# A nanobody against Pseudomonas acyl-CoA-binding protein

The starting nanobody covered a largely helical surface of Pseudomonas acyl-CoA-binding protein, where aliphatic side chains lay between loops bearing charged residues. All structures and outcomes here were computed rather than measured, so every effect on binding is a prediction.

Target sequence: MNELDQRFKRATEIANRDIGFKPEAAVLLRSYALYKQATIGDIEGERPEPDEVVDIAKYAAWEQLEGMSSDEAKQQYVNLVEKTLAE

Starting nanobody: QVQLQESGGGLVQAGDSLRLSCAASGRTRNILAMGWFRQAPGKEREFVAASGLTQNYADSVKGRFTISRNNAKNTVYLQMNSLKPEDTAVYYCVAYVMKPLGPFGSDDYEDYWGQGTQVTVSS

Computed backbone of the complex, before any changes:
């Protein structure tokens, strides 16, 4: 596992389980989108129904990253988590 | 804890317009989206509109209702034009608050609801 992958794994553990990690909603949504882009790639599946408000926001955030490489998404995710912890 | 206060409801005639407002207070920094549901007597609560990263509408209100949001005031507005008797309902404001769980958790939000404001459209 290369250094970027190790940093990415650690950042995801912090984001999931560290009670000190309490970002604003916009940061959470972007971290979600970067995680999906890093692990899956370009957005998959159908657009959620209009009443699925949170799922629509997640879909839209991920869709904005279409075309971003896995490594770029991992790097941006790590940067976002680390920046949020420093604040 | 987020508290929501709706205003702007009332009695109007078919074809009229109303503007609903909903102000959020409390821990508002984690609000992902705000929106409106409505419930007519004897019917289930149904989605009307929401504003977050995008604006979404139920088919029954598209072209007649417009949702907008002032993030600085944590307030969402619903402009309701060309009102019909079938729009008669209690309108509930909702706020979706993201939880600080990681990006892959399925239970990563909570929803908070207002008390509702009555809209009555007479023919």
């Amino acid at each position: 596992m290369n250094e970027l992958d190790q940093r990415f794994k650690r950042a995801t553990e912090i984001a999931n389980r560290d009670i000190g990690f309490k970002p604003e909603a916009a940061v959470l949504l972007r971290s979600y989108a970067l995680y999906k882009q890093a692990t899956i790639g370009d957005i998959e599946g159908e657009r959620p129904e209009p009443d699925e408000v949170v799922d629509i926001a997640k879909y839209a955030a991920w869709e904005q990253l279409e075309g971003m490489s896995s490594d770029e998404a991992k790097q941006q995710y790590v940067n976002l988590v680390e920046k949020t912890l420093a604040e | 804890q987020v508290q929501l206060q709706e205003s702007g409801g009332g009695l109007v005639q078919a074809g009229d317009s109303l503007r609903l407002s909903c102000a959020a207070s409390g821990r508002t920094r984690n609000i992902l989206a705000m929106g409106w549901f409505r419930q007519a007597p004897g019917k289930e609560r149904e989605f009307v509109a929401a504003s977050g990263l995008t604006q979404n509408y139920a088919d029954s209100v598209k072209g007649r209702f417009t949702i907008s949001r002032n993030n600085a005031k944590n307030t969402v507005y619903l402009q309701m034009n060309s009102l019909k008797p079938e729009d008669t309902a209690v309108y509930y404001c909702v706020a979706y608050v993201m939880k600080p769980l990681g990006p892959f958790g399925s239970d990563d939000y909570e929803d908070y609801w207002g008390q509702g404001t009555q809209v009555t459209v007479s023919s």

Numbering is sequential along each chain and follows no antibody scheme. Every substitution was made in the binder, and each trial was compared with the reference, the best design up to that point.

## The helical face and its edges

Trial 1 was p.Leu32Tyr/p.Pro100Trp. In CDR1, Leu32 had rested against target Leu29, Val54 and Ala57, while Pro100 in CDR3 touched target Lys22. The pair was expected to lower affinity and was not kept. Neither new residue could be placed with confidence. Large aromatic rings may have crowded the interface, but no reliable contacts were available to show it.

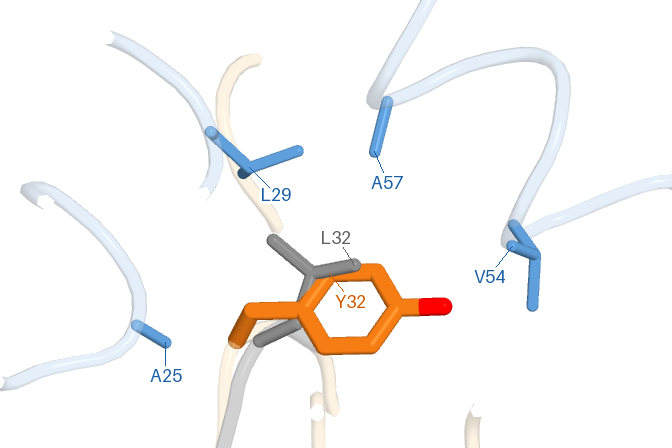
Binder p.Leu32Tyr beside target Ala25, Leu29, Val54 and Ala57, with the old side chain gray, the new one orange and target residues blue. The close-ups each come from a single predicted structure, whose polar contacts are dashed; the text counts only contacts that most of the models share.

Trial 2 made p.Gly52Ser in CDR2, where the glycine had no consistent contact with the target. Taken alone, this variant was predicted to bind more tightly, and it became the reference. Ser52 only grazed target Ala57, while binder Asn56 lost target Ile56 and binder Met98 lost target Leu29. These contacts did not explain the gain; serine may have steadied a flexible loop.

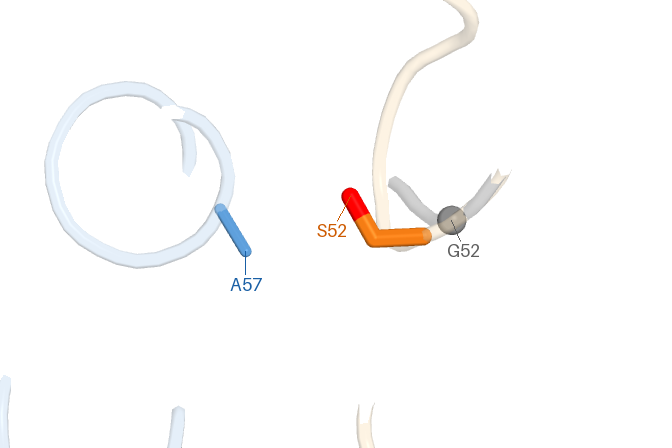
Binder p.Gly52Ser near target Ala57.

Trial 3 combined p.Asn56Ser/p.Tyr96Trp. Asn56 in CDR2 had hydrogen-bonded to the backbone of target Pro50, and Tyr96 in CDR3 lay against target Val53 and Val54. When the pair was introduced, predicted binding improved, and both were carried forward. Ser56 kept the hydrogen bond and also nestled against that proline, Trp96 retained the valines, and binder Thr54 reached target Ala60. The broader indole plausibly covered the valines better, though either substitution could have been responsible.

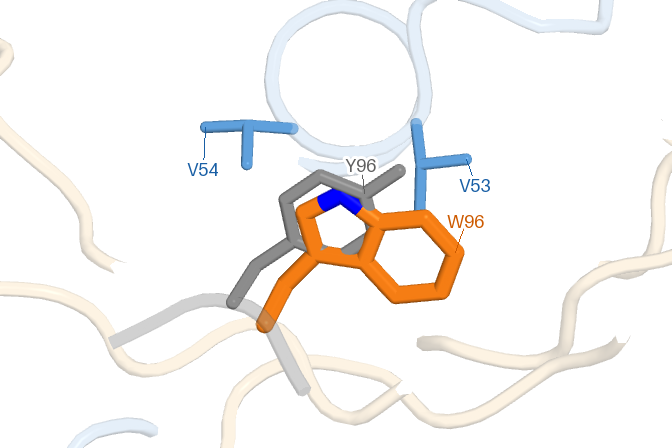
Binder p.Tyr96Trp with target Val53 and Val54.

Trial 4 tested p.Arg29Ser/p.Gly105Asn. Arg29 in CDR1 had leaned on target Glu24 and made a backbone-to-backbone hydrogen bond with target Ala25; Gly105 in CDR3 had no steady partner. The computed affinity roughly equalled that of the reference, which stayed in place. Ser29 preserved those interactions and Asn105 found no lasting contact, suggesting that the long arginine side chain contributed little.

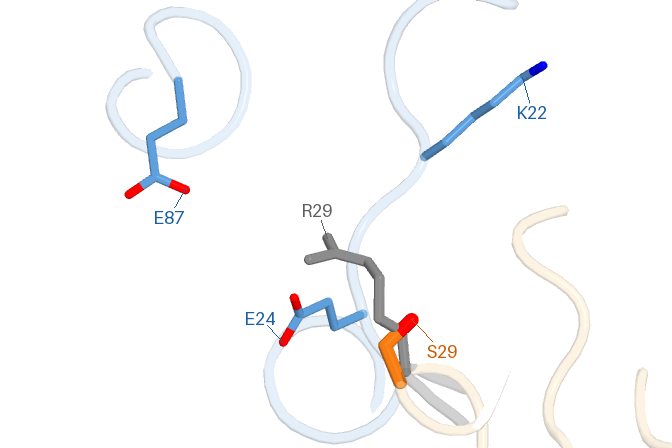
Binder p.Arg29Ser near target Lys22, Glu24 and Glu87.

Trial 5 introduced p.Ala50Phe/p.Tyr109Val. Ala50 in CDR2 had sat against target Val53, and Tyr109 in CDR3 against target Val54. The predicted effect on binding was a large reduction, and the pair was dropped. Phe50 reached target Val53 and Ile56, and Val109 still touched target Val54, but the binder shifted. Its Trp96 left target Val54 and its Asp107 lost a salt bridge to target Lys58. New contacts, from binder Arg29 to target Glu24 and binder Ser106 to target Val54, did not compensate. The phenyl ring may have wedged the surfaces apart, although the lost tyrosine could also have mattered.

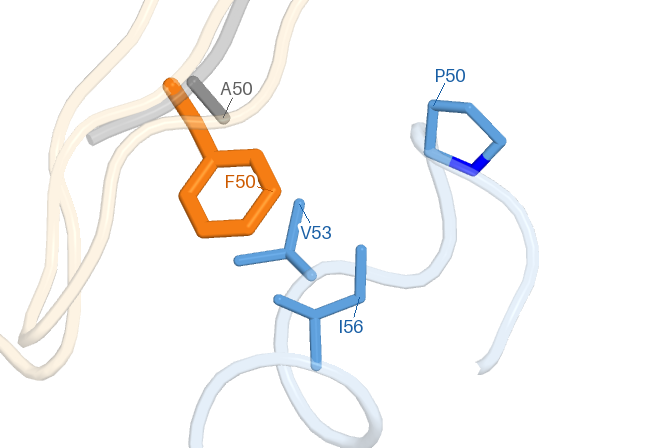
Binder p.Ala50Phe with target Pro50, Val53 and Ile56.

## CDR2, CDR3 and the surface around target Asn16

Trial 6 brought together p.Thr54Val/p.Met98Val/p.Gly105Asn. Thr54 in CDR2 had touched target Ala60, Met98 in CDR3 touched target Leu28, and Gly105 was unengaged. The combination was expected to raise affinity and became the reference. Binder Val54 stayed on target Ala60, while Val98 met target Lys22, Ala25 and Leu28. Asn105 now lay against target Ala15 and Asn16, hydrogen-bonding to each. Binder Phe104 gained backbone hydrogen bonds with target Ala15 and Arg17 and contact with target Thr84. Since Asn105 had found no partner in trial 4, this seating of CDR3 probably depended on its new context, perhaps the compact, branched Val98.

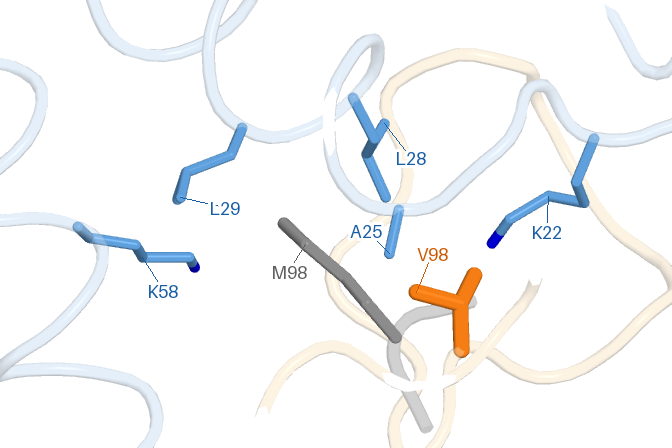
Binder p.Met98Val among target Lys22, Ala25, Leu28, Leu29 and Lys58.

Trial 7 was p.Ser52Ile/p.Asn105Tyr, replacing the serine that brushed target Ala57 and the asparagine bonded to target Ala15 and Asn16. This variant was predicted to bind far less tightly and was set aside. Ile52 pressed against target Val53, Ile56 and Ala57, and Tyr105 moved to target Tyr32 and Tyr35. The asparagine's hydrogen bonds disappeared, as did Phe104's backbone bonds and Ser56's packing against target Pro50. The added bulk seemed to buy hydrophobic contact at the cost of loop fit.

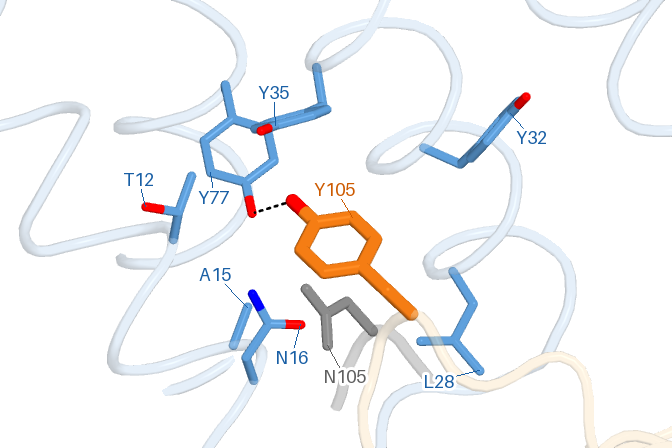
Binder p.Asn105Tyr with target residues including Ala15, Asn16, Tyr32 and Tyr35.

Trial 8 combined p.Leu53Gln/p.Phe104Thr/p.Tyr109Met. Leu53 in CDR2 had covered target Ala60, Ala61 and Gln64. Phe104, besides its backbone bonds, lay among target Ala15, Pro23, Val81 and Thr84, and Tyr109 touched target Val54. With these substitutions, modelled binding weakened, so the reference stood. Gln53 touched target Leu29 and Ala61, bonding to the latter's backbone, and Met109 kept target Val54. Thr104 reached only target Asn16, and binder Asn105 lost its hydrogen bonds. Removing the phenyl ring from its mostly nonpolar niche was a plausible cause, but was not tested separately.

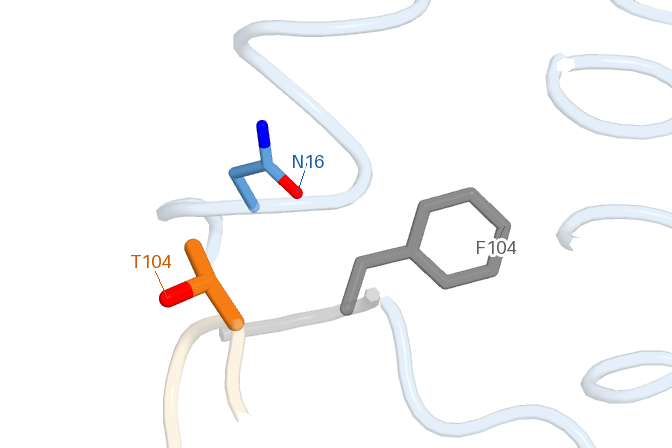
Binder p.Phe104Thr near target Asn16, with the old binder laid onto the new pose.

Trial 9 paired p.Leu53Phe/p.Ser56Ala, changing the leucine on target Ala60, Ala61 and Gln64 and the serine bonded to target Pro50. The predicted affinity trailed that of the reference, and neither was retained. Phe53 kept the leucine's partners and added target Leu29. Ala56 still touched the proline but, lacking a hydroxyl, lost the hydrogen bond. Farther away, binder Phe104 and Asn105 lost bonds to target Arg17 and Asn16, respectively. Extra nonpolar contact apparently did not repay the polar losses.

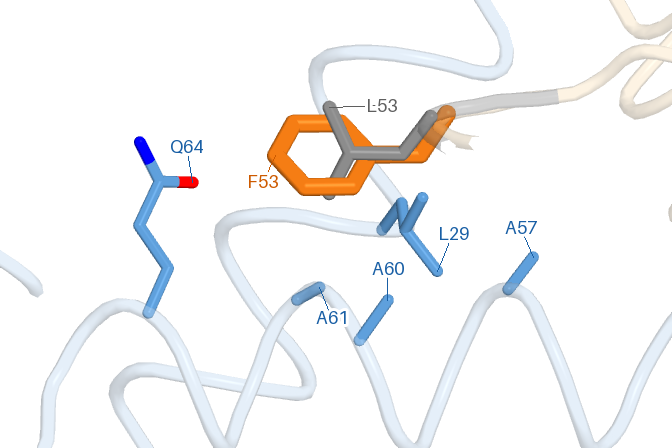
Binder p.Leu53Phe with target Leu29, Ala57, Ala60, Ala61 and Gln64.

Trial 10 made p.Ala50Ile/p.Gly102Arg. Ala50 had abutted target Val53, and Gly102 in CDR3 skimmed target Asp18 and Lys22. The computed effect was a large reduction in binding, and the pair was discarded. Ile50 stayed on target Val53 and Arg102 met target Asn16, but the binder moved. Its Leu32, Phe47 and Trp96 lost target Ala25, Val53 and Val54, respectively, while its Asn30 and Pro100 found new partners. As in trial 5, enlarging position 50 accompanied a shifted pose, suggesting limited room there, though replacing glycine could also have distorted CDR3.

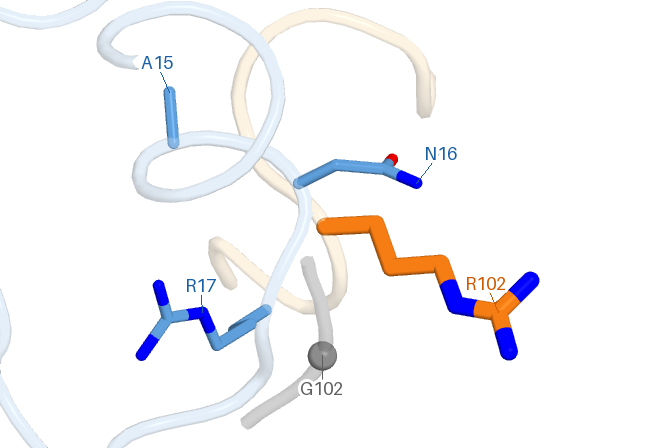
Binder p.Gly102Arg near target Ala15, Asn16 and Arg17, with the old binder laid onto the new pose.

## The target's lysines and neighbouring contacts

Trial 11 tested p.Ser52Asp/p.Ser106Lys. Ser52 had lightly touched target Ala57, and Ser106 in CDR3 hydrogen-bonded to target Lys22. The pair was expected to lower affinity and went no further. Asp52 sat against target Ala57, and Lys106 had no stable partner. Binder Leu53 exchanged target Gln64 for Leu29, and binder Ser56 and Phe104 lost hydrogen bonds to target Pro50 and Arg17. Both charges looked poorly placed: a carboxylate against a nonpolar surface, and a lysine near another lysine.

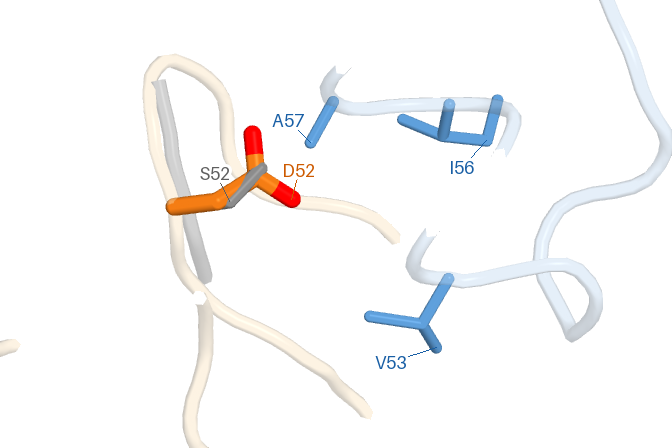
Binder p.Ser52Asp with target Val53, Ile56 and Ala57.

Trial 12 made p.Pro103Glu in CDR3, where the proline had rested on target Asn16. Taken alone, the variant was predicted to bind about as tightly as the reference, and it was not adopted. Glu103 scarcely reached that asparagine. Binder Leu101 gained target Lys22, while Phe104 lost target Pro23 and its backbone bonds to target Ala15 and Arg17. Those bonds therefore seemed dispensable here, so their loss alone might not explain earlier setbacks.

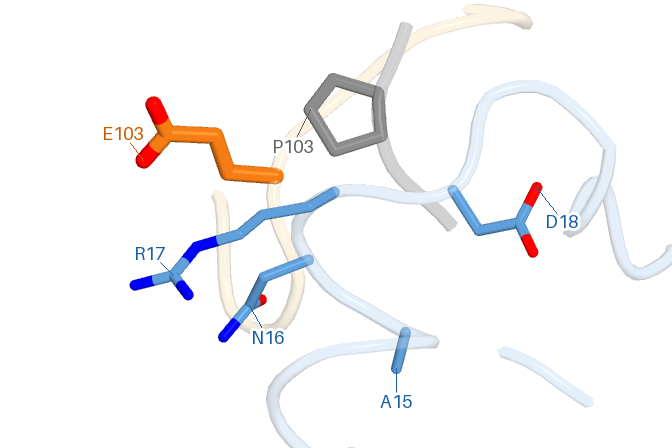
Binder p.Pro103Glu near target Ala15, Asn16, Arg17 and Asp18.

Trial 13 was p.Ser106Asp/p.Asp107Leu in CDR3. Ser106 had hydrogen-bonded to target Lys22, and Asp107 formed a salt bridge with target Lys58. When the pair was introduced, predicted binding improved, making this the reference. Asp106 formed a salt bridge and a backbone hydrogen bond with target Lys22, while Leu107 settled against target Leu28, Tyr32 and Lys58. Moving the acid along the loop probably preserved charge pairing while letting leucine cover nonpolar surface, though the individual contributions were unresolved.

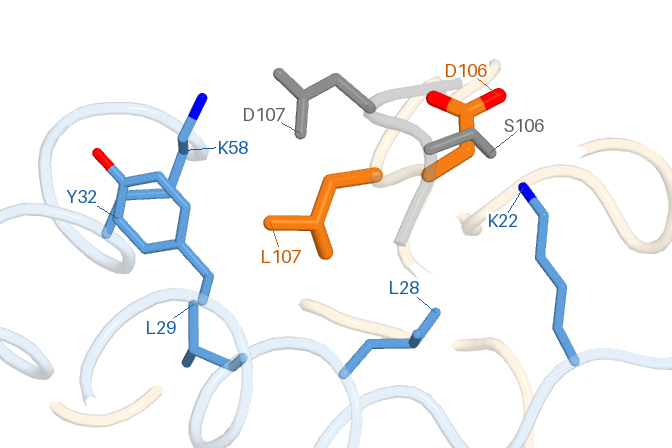
Binder p.Ser106Asp/p.Asp107Leu with target Lys22, Leu28, Leu29, Tyr32 and Lys58.

## Contacts at target Val53, Leu29 and Asn16

Trial 14 combined p.Ala50Thr/p.Ser52Ala, at the residues touching target Val53 and grazing target Ala57. The modelled affinity fell below that of the reference, which was retained. The new residues kept the same partners, but binder Phe47 lost target Val53 and binder Ser56 no longer packed against target Pro50. A branched threonine may have nudged its neighbours away, or the serine hydroxyl may have been supporting CDR2.

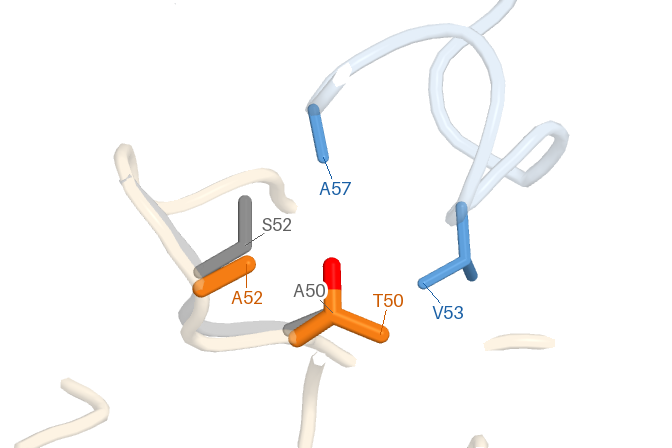
Binder p.Ala50Thr/p.Ser52Ala with target Val53 and Ala57.

Trial 15 introduced p.Leu32His, where the leucine had lain among target Ala25, Leu29 and Val54. The predicted effect on binding was a large reduction, and leucine stayed. His32 kept target Leu29 and Val54 but exchanged Ala25 for Ala57. A flat, polar ring probably suited this aliphatic patch poorly, consistent with the tyrosine variant in trial 1.

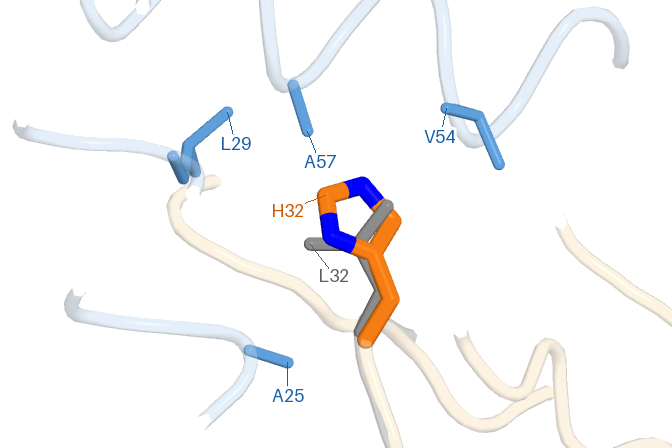
Binder p.Leu32His among target Ala25, Leu29, Val54 and Ala57.

Trial 16 made p.Pro103Val, replacing the proline on target Asn16. It was expected to leave affinity essentially intact, and the reference did not change. Val103 touched target Asn16 and Arg17. Together with the glutamate result, this suggested a tolerant position at the rim.

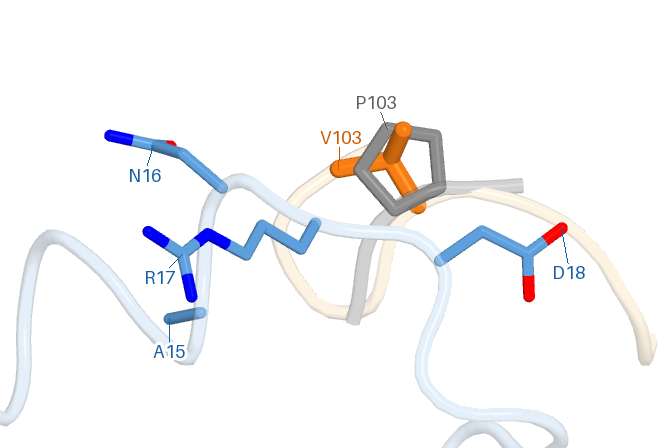
Binder p.Pro103Val near target Ala15, Asn16, Arg17 and Asp18.

## The assembled interface

The best design came from trial 13 and carried p.Gly52Ser/p.Thr54Val/p.Asn56Ser/p.Tyr96Trp/p.Met98Val/p.Gly105Asn/p.Ser106Asp/p.Asp107Leu. It was predicted to bind far better than the starting nanobody, with a confidently modelled interface.

Final nanobody: QVQLQESGGGLVQAGDSLRLSCAASGRTRNILAMGWFRQAPGKEREFVAASSLVQSYADSVKGRFTISRNNAKNTVYLQMNSLKPEDTAVYYCVAWVVKPLGPFNDLDYEDYWGQGTQVTVSS

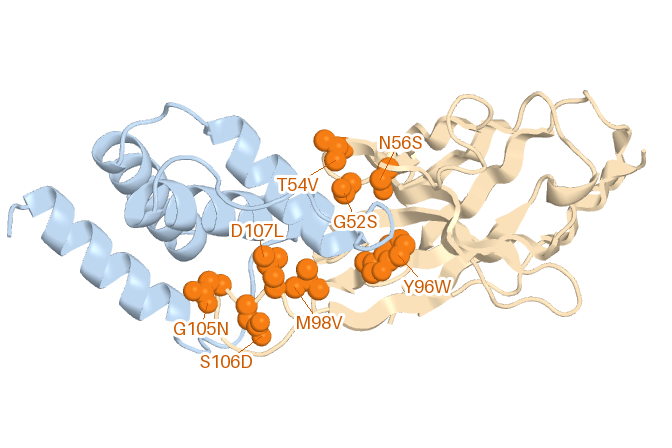
The final complex, with the target pale blue, the binder pale orange and side chains that differ from the start as orange spheres.

The predictions favored close nonpolar coverage of the target's helical face. Binder Leu32 covered target Ala25, Leu29 and Val54, with binder Phe47, Ala50, Trp96 and Tyr109 gathered around target Val53 and Val54. Binder Leu53 and Val54 covered target Ala60. Small residues were favored nearby: alanine at binder position 50, serine at 52, and serine at 56 to bond with the backbone of target Pro50.

In CDR3, the favored arrangement placed Val98 and Leu107 on target Leu28, Phe104 among target Ala15, Pro23, Val81 and Thr84, Asn105 against target Asn16, and acidic Asp106 opposite target Lys22. Binder positions 29 and 103 appeared tolerant.

The clearest thing to avoid was histidine at binder position 32. The predictions also disfavored designs with larger residues at 50, isoleucine or aspartate at 52, threonine at 104, tyrosine at 105 or lysine at 106, although each of these was tested only alongside other substitutions.